The target is an ANTAR domain-containing protein from Cryobacterium.

Target sequence: MTIESRQQIRQSESWYNPQVHQATGVIIAQTHADPDEALRRLVGHAESTGCPVDAVAADVIARRITFT

Starting minibinder: MSEENEEKIKRLIELLEEKVEDPEKREELRKIAEEGLSQESLSLIIEIAREGPSEVVPYIIAMLGFAQLAIEGLVSEEEASRQLSRMLRILESR

The predicted pose of the binder on its target:
């Protein structure tokens, strides 16, 4: 399950967006989660809200979204 | 960016280099480690890291992304120091 979010991002154009990785780092800092869990939270929020992952990443960096 | 944080960033890039087999890409990582992280070099690292099969590569990339936010002033140097040290301790404690 955790591998699916990493593979989904790795196979998409979102892999090349630095904000996706930067947001992952912010989530790790906020939650002390491993990067697979952080990516799962990022992708899960995008799916839940119907927003593109790239937009969610920008929101995380701007601290409009936080995870605890 | 403090000299201490620059050394931690360099160490993370060196750890990524250990996971990359292509000698040309290893040389590119070595150059970035010496020259320092930037938005442009972060993008190149992300392209290089797509080829890395190791489970630790996503940790390294996420922490380099976090470090780039600190360089841009979006994360404090103190927070960056704390998170970079924590990640290096995890990755090097094997």
């Amino acid at each position: 399950m955790t591998i699916e979010s990493r593979q989904q991002i790795r196979q998409s154009e979102s892999w090349y967006n630095p904000q996706v990785h930067q947001a992952t780092g912010v989530i790790i800092a906020q939650t002390h989660a491993d990067p697979d869990e952080a990516l799962r939270r990022l992708v899960g929020h995008a799916e839940s809200t119907g927003c593109p992952v790239d937009a969610v990443a920008a929101d995380v960096i701007a601290r409009r979204i936080t995870f605890t | 960016m403090s000299e201490e944080n620059e050394e931690k960033i360099k160490r993370l890039i060196e750890l990524l280099e250990e996971k990359v087999e292509d000698p040309e890409k290893r040389e590119e990582l070595r150059k970035i480690a010496e020259e320092g992280l930037s938005q442009e070099s972060l993008s190149l690292i992300i392209e290089i890291a797509r080829e890395g099969p190791s489970e630790v590569v996503p940790y390294i990339i996420a922490m380099l992304g976090f470090a780039q936010l600190a360089i841009e002033g979006l994360v404090s140097e103190e927070e960056a120091s704390r998170q970079l040290s924590r990640m290096l301790r995890i990755l090097e404690s094997r």

All structures and binding effects here are computed estimates that only experiments could confirm.

Does the R50H/A62K mutant hold onto the target as well as the starting binder?

Result: Yes, it is predicted to hold about as well. His50 trades arginine's hydrogen bonds with target Arg10 for one with Tyr16, while Lys62 reaches beyond target Thr24 to His21 and Ile28. The changes may offset each other. The starting binder remains the template, the best design so far, on which each mutant is built.

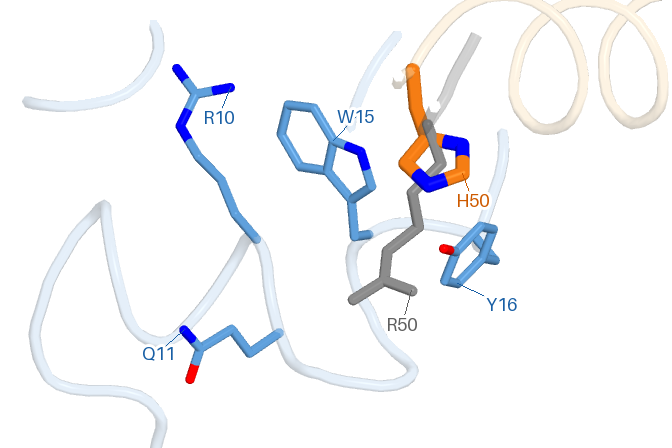
R50H beside target Arg10, Trp15 and Tyr16, with the old side chain gray, the new one orange and target residues blue. Only one of the repeated predictions is pictured each time, with dashes for its possible hydrogen bonds; only those that persist from model to model count as bonds in the text.

What happens to binding in the I46V/M63K mutant?

Result: Predicted binding drops sharply. Val46, in the binder's third helix, loses touch with target Pro18. In the fourth helix, Met63 lies against target Gly25 and Ile28, whereas lysine only grazes Ile28. A charge may suit that nonpolar patch poorly, though either mutation could be responsible.

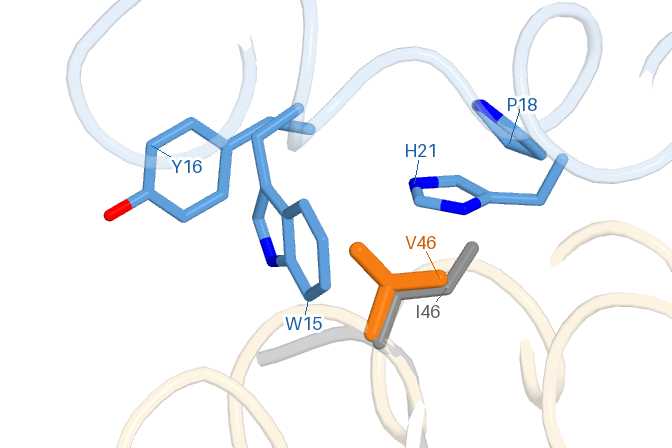
I46V with target Trp15, Tyr16, Pro18 and His21.

True or false: R50W with I61V would cost the binder some of its binding.

Result: False; modelled binding is retained, and the template stays. Trp50 keeps the contacts with target Arg10 and Trp15 but loses Tyr16. The shorter Val61 lets go of target Trp15 while still touching His21.

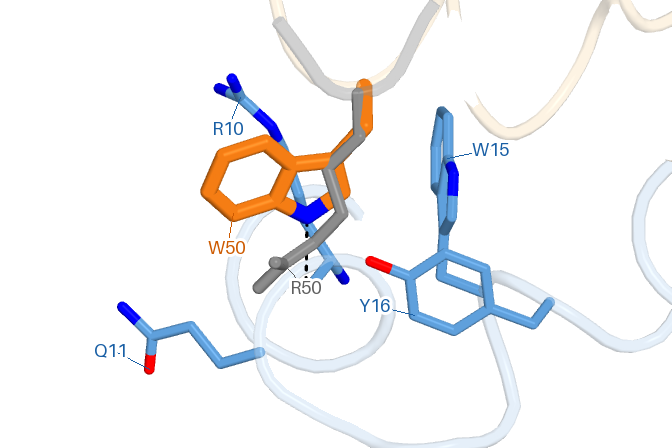
R50W near target Arg10, Trp15 and Tyr16.

Does the Q39K/I61V mutant still hold on as well as the template?

Result: Yes, about as well in the prediction, so the template is kept. Binder Gln39 only brushes target Pro18 and Gln22, so little seems lost when lysine makes no lasting contact. Val61 again keeps target His21 and gives up Trp15.

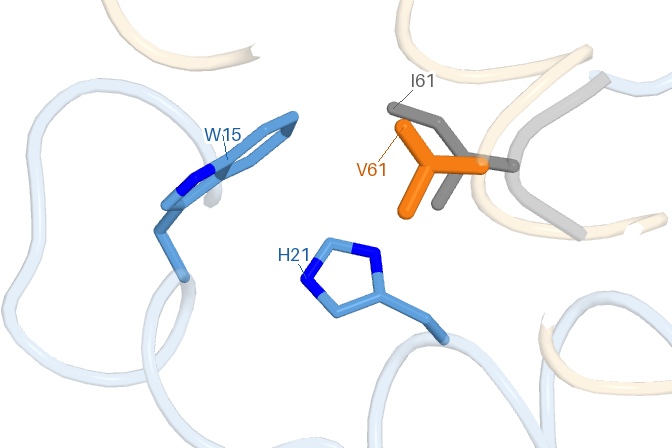
I61V beside target Trp15 and His21.

What happens to binding with L42S and E79Q?

Result: It is predicted to go down. Binder Leu42 rests against target Gln22, a contact that the small, polar serine cannot sustain. Gln79, in the fifth helix, loses only a glancing touch on target Ala29, which makes the missing leucine the likelier cause.

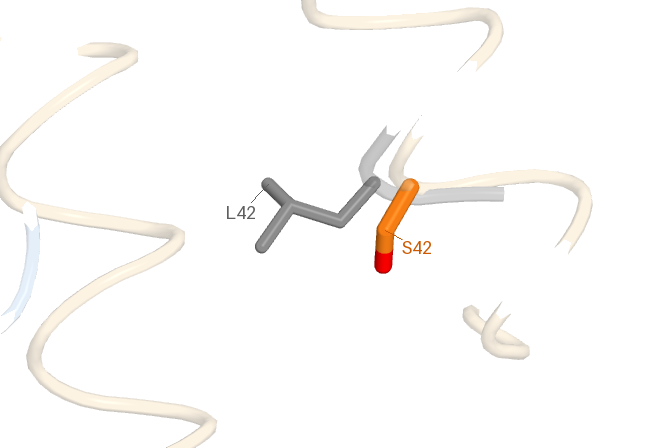
L42S, with the old binder overlaid on the new pose and no target residue near enough to draw.

True or false: I9V with I46H would weaken binding.

Result: True, some predicted binding is lost. Binder position 9 has no stable target contact in either form. His46 still meets target Trp15 and His21, but loses Pro18 and the backbone hydrogen bond to Trp15. Its rigid ring may fit this spot awkwardly.

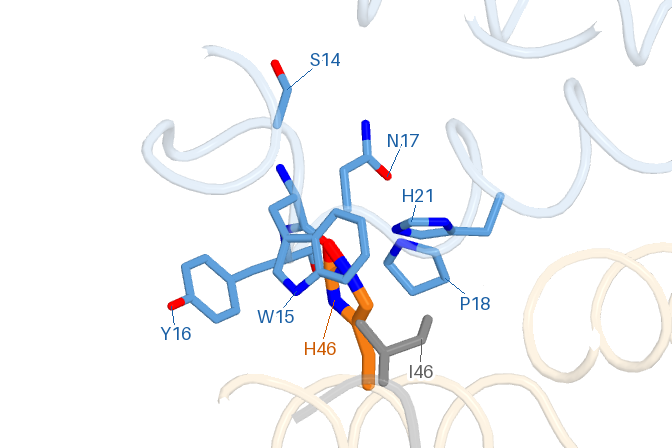
I46H among target Trp15, Tyr16, Pro18 and His21.

Does the R50H/R86F mutant keep its hold on the target?

Result: Yes, its computed hold is about the same, and neither mutation is adopted. His50 hydrogen-bonds to both target Arg10 and Tyr16. Phe86 abandons arginine's contact with target His32, suggesting that this contact is dispensable.

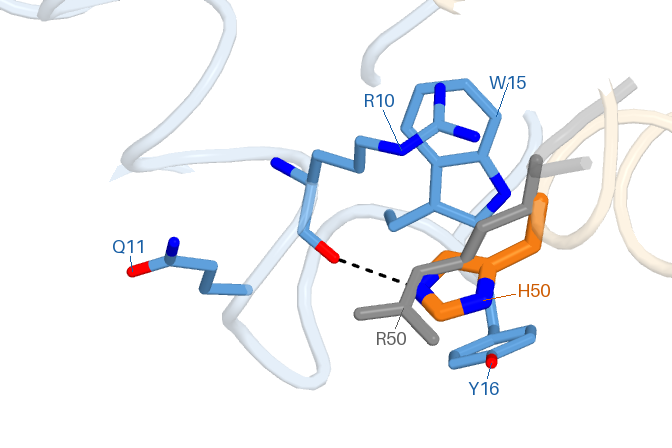
R50H with target Arg10, Gln11, Trp15 and Tyr16.

What happens to binding in the I61N/R86Q mutant?

Result: It falls steeply in the prediction. Asn61 loses target Trp15, Gln86 loses target His32, and backbone hydrogen bonds to target Trp15 and Gln22 disappear. Earlier mutants tolerate losing those first two contacts, so the trouble may be a polar amide at binder position 61, where isoleucine and valine offer a greasy surface.

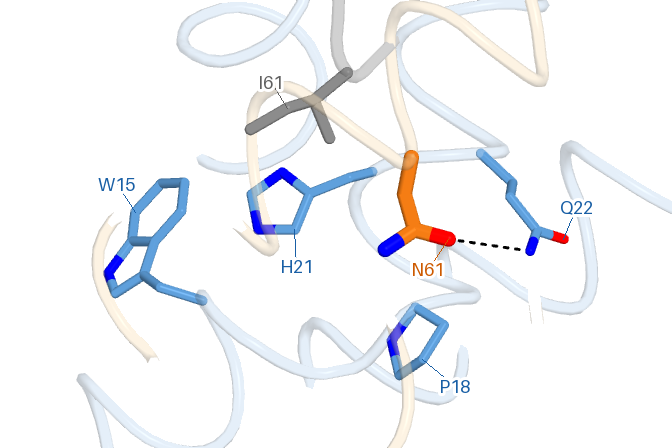
I61N near target Trp15, Pro18, His21 and Gln22.

True or false: R50E with A62V would cost the binder some of its grip.

Result: False; it gains predicted binding and becomes the new template. Glu50 removes a positive charge beside target Arg10 and hydrogen-bonds to Tyr16, while Val62 touches target His21 as well as Thr24. Less repulsion and snugger packing may both help, although the His50 and Trp50 mutants also remove that charge and show no gain.

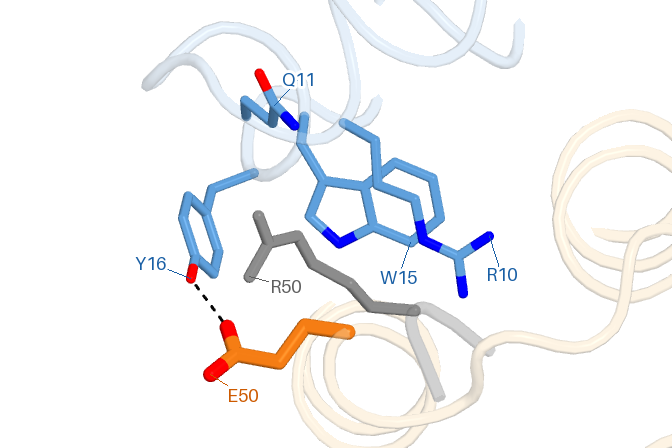
R50E beside target Arg10, Trp15 and Tyr16.

Does the G52A/L69I mutant hold on as well as this new template?

Result: No, it is expected to hold less well. Ala52, in a binder loop, gains a backbone hydrogen bond to target Arg10. Ile69 swaps target Ile61 for Val26, and binder Phe66 loses its own contact with Val26. Isoleucine's branching near the backbone may disturb packing along the fourth helix.

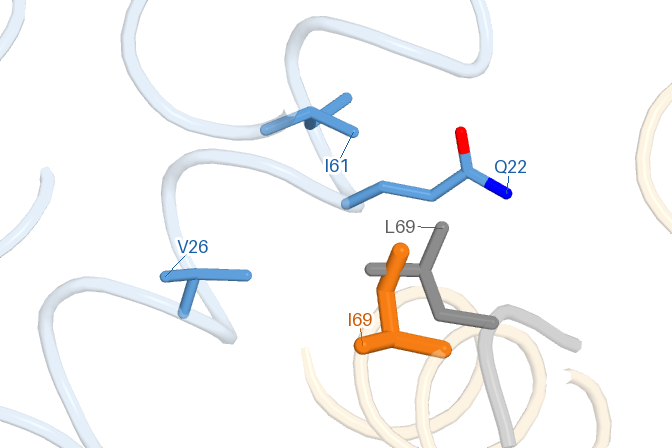
L69I with target Gln22, Val26 and Ile61.

What happens to binding with P58L and I90K?

Result: Predicted binding goes up, and both mutations join the template. Leu58 keeps proline's contact with target Arg6 and adds Pro35, plausibly because a longer nonpolar side chain fills more space. Binder position 90 has no lasting target contact before or after, so leucine is the likelier contributor, though it is not tested alone.

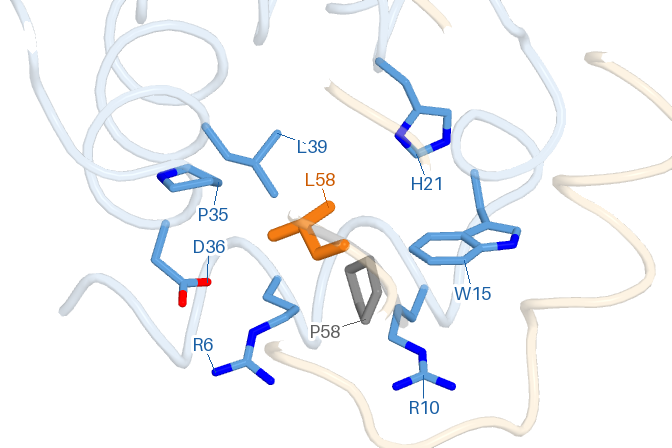
P58L among target Arg6, Trp15, Pro35 and Leu39.

True or false: V62A with Q83I would give up some binding.

Result: True, modelled binding weakens. Returning to Ala62 keeps target Thr24 but loses His21, while binder position 83 touches target Ala29 either way. This fits the idea that valine's extra bulk is useful, though binder Glu50 also loses a backbone hydrogen bond to target Arg10.

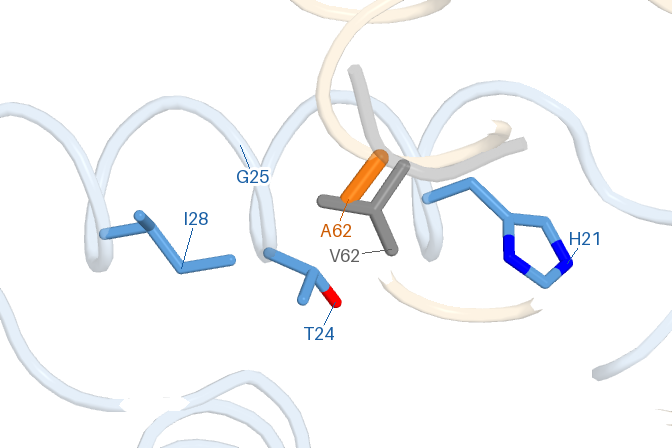
V62A beside target His21, Thr24, Gly25 and Ile28.

Does the I46L/L74M mutant hold onto the target as well as the template?

Result: No, its predicted hold is weaker. Leu46 shifts its packing from target Trp15 to Tyr16 and makes a backbone hydrogen bond to Trp15. Met74, in a loop, keeps a backbone hydrogen bond to target Arg63 and adds contact with target Ile61. These contacts do not explain the decline.

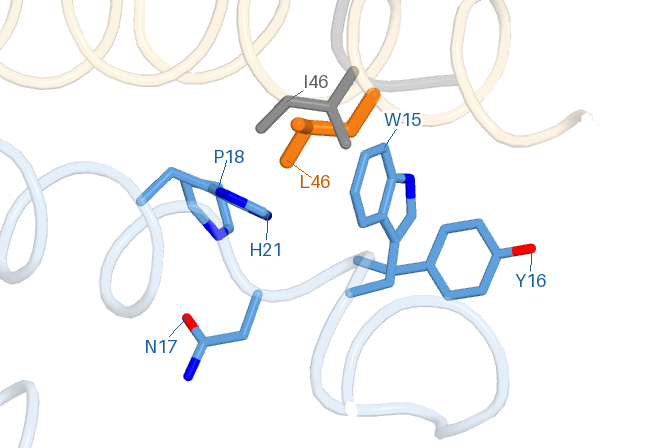
I46L near target Trp15, Tyr16, Pro18 and His21.

What happens to binding in the I46N/S54P mutant?

Result: It is predicted to rise, making this the template. Asn46 trades packing against target Trp15, Pro18 and His21 for a backbone hydrogen bond to Trp15. Pro54 rests on target Arg10, whereas serine bonds to Arg6. Proline may steady the start of the fourth helix, but the two effects cannot be separated.

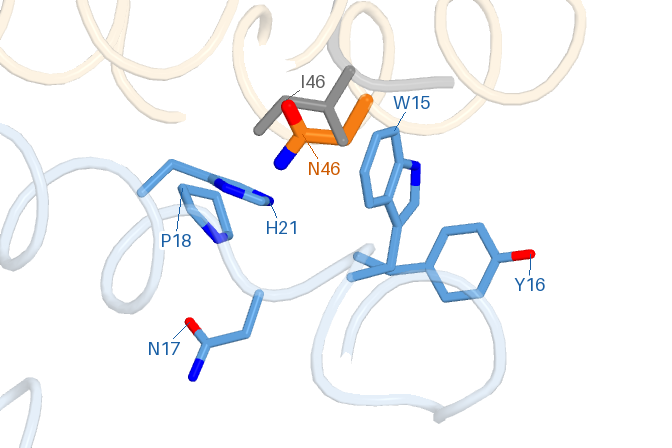
I46N with target Trp15, Asn17, Pro18 and His21.

True or false: I61K with F66I would cost the binder some binding.

Result: True, and the predicted loss is large. Lys61 still touches target Trp15 and His21, but probably pays for burying a charge. The ring of binder Phe66 covers target Gly25, Val26 and Ala29, while the smaller isoleucine reaches only Gly25. Both changes may hurt.

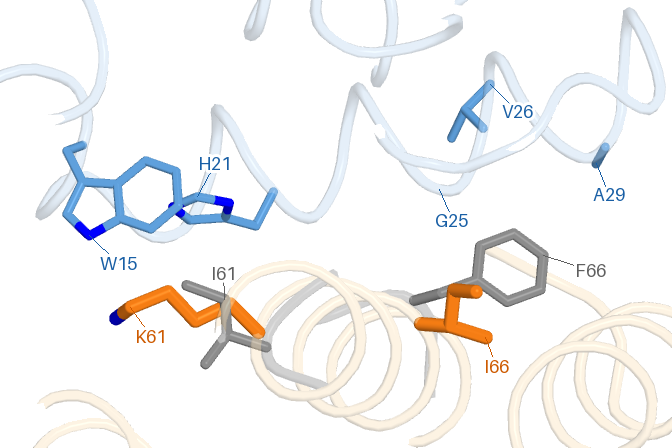
F66I and I61K with target Trp15, His21, Gly25, Val26 and Ala29.

Does the E50K/L69K mutant still hold on as well as the template?

Result: No, it is predicted to hold far less well, and its position on the target is too uncertain to assign contacts. In the template, Glu50 hydrogen-bonds to target Arg10 and Tyr16, and Leu69 leans on target Gln22. Lys50 might repel Arg10, but the starting binder tolerates arginine there, so charging position 69 may matter more.

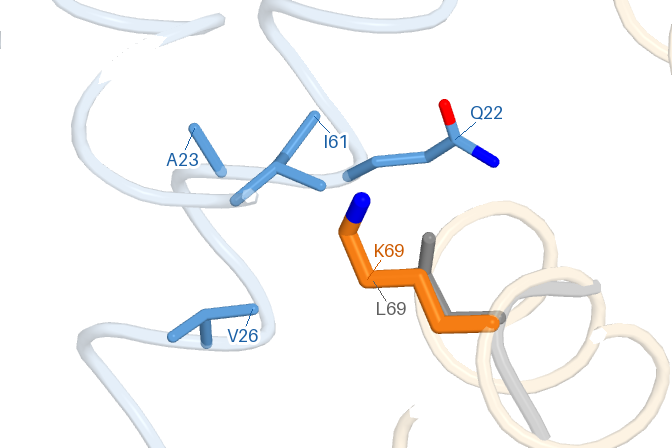
L69K, overlaid on the template's pose, with target Gln22, Ala23, Val26 and Ile61.

The best design overall carries I46N, R50E, S54P, P58L, A62V and I90K. It is predicted to bind far better than the starting binder, with a confidently modelled interface.

Final sequence: MSEENEEKIKRLIELLEEKVEDPEKREELRKIAEEGLSQESLSLINEIAEEGPPEVVLYIIVMLGFAQLAIEGLVSEEEASRQLSRMLRKLESR

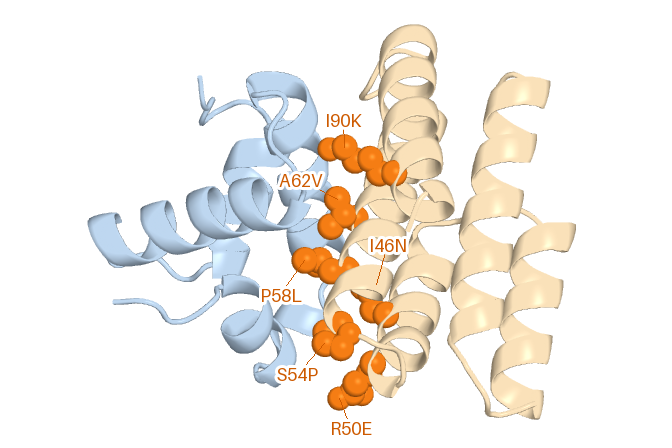
The final complex, with the target pale blue, the binder pale orange and side chains that differ from the start as orange spheres.

So what does this target want? The predictions favor a largely nonpolar face on the binder's fourth helix: Leu58 against target Arg6 and Leu39, isoleucine or valine at 61 by target His21, Val62 on target His21 and Thr24, Phe66 across target Gly25, Val26 and Ala29, and Leu69 on target Gln22. Beside that face, they favor a more polar third helix, with Asn46 at target Trp15 and Glu50 at target Arg10 and Tyr16, followed by Pro54 early in the fourth helix.

Because the mutations come in pairs, each preference is an inference. The clearest things to avoid are lysine at binder positions 61, 63 or 69, asparagine at 61, and swapping Phe66 for isoleucine, all found in mutants with large predicted losses. Shrinking Leu42 or Val62 also looks unfavorable, as does valine, histidine or leucine at 46. Charge seems to depend on its exact location, since a mutant with lysine at 62 keeps its predicted binding.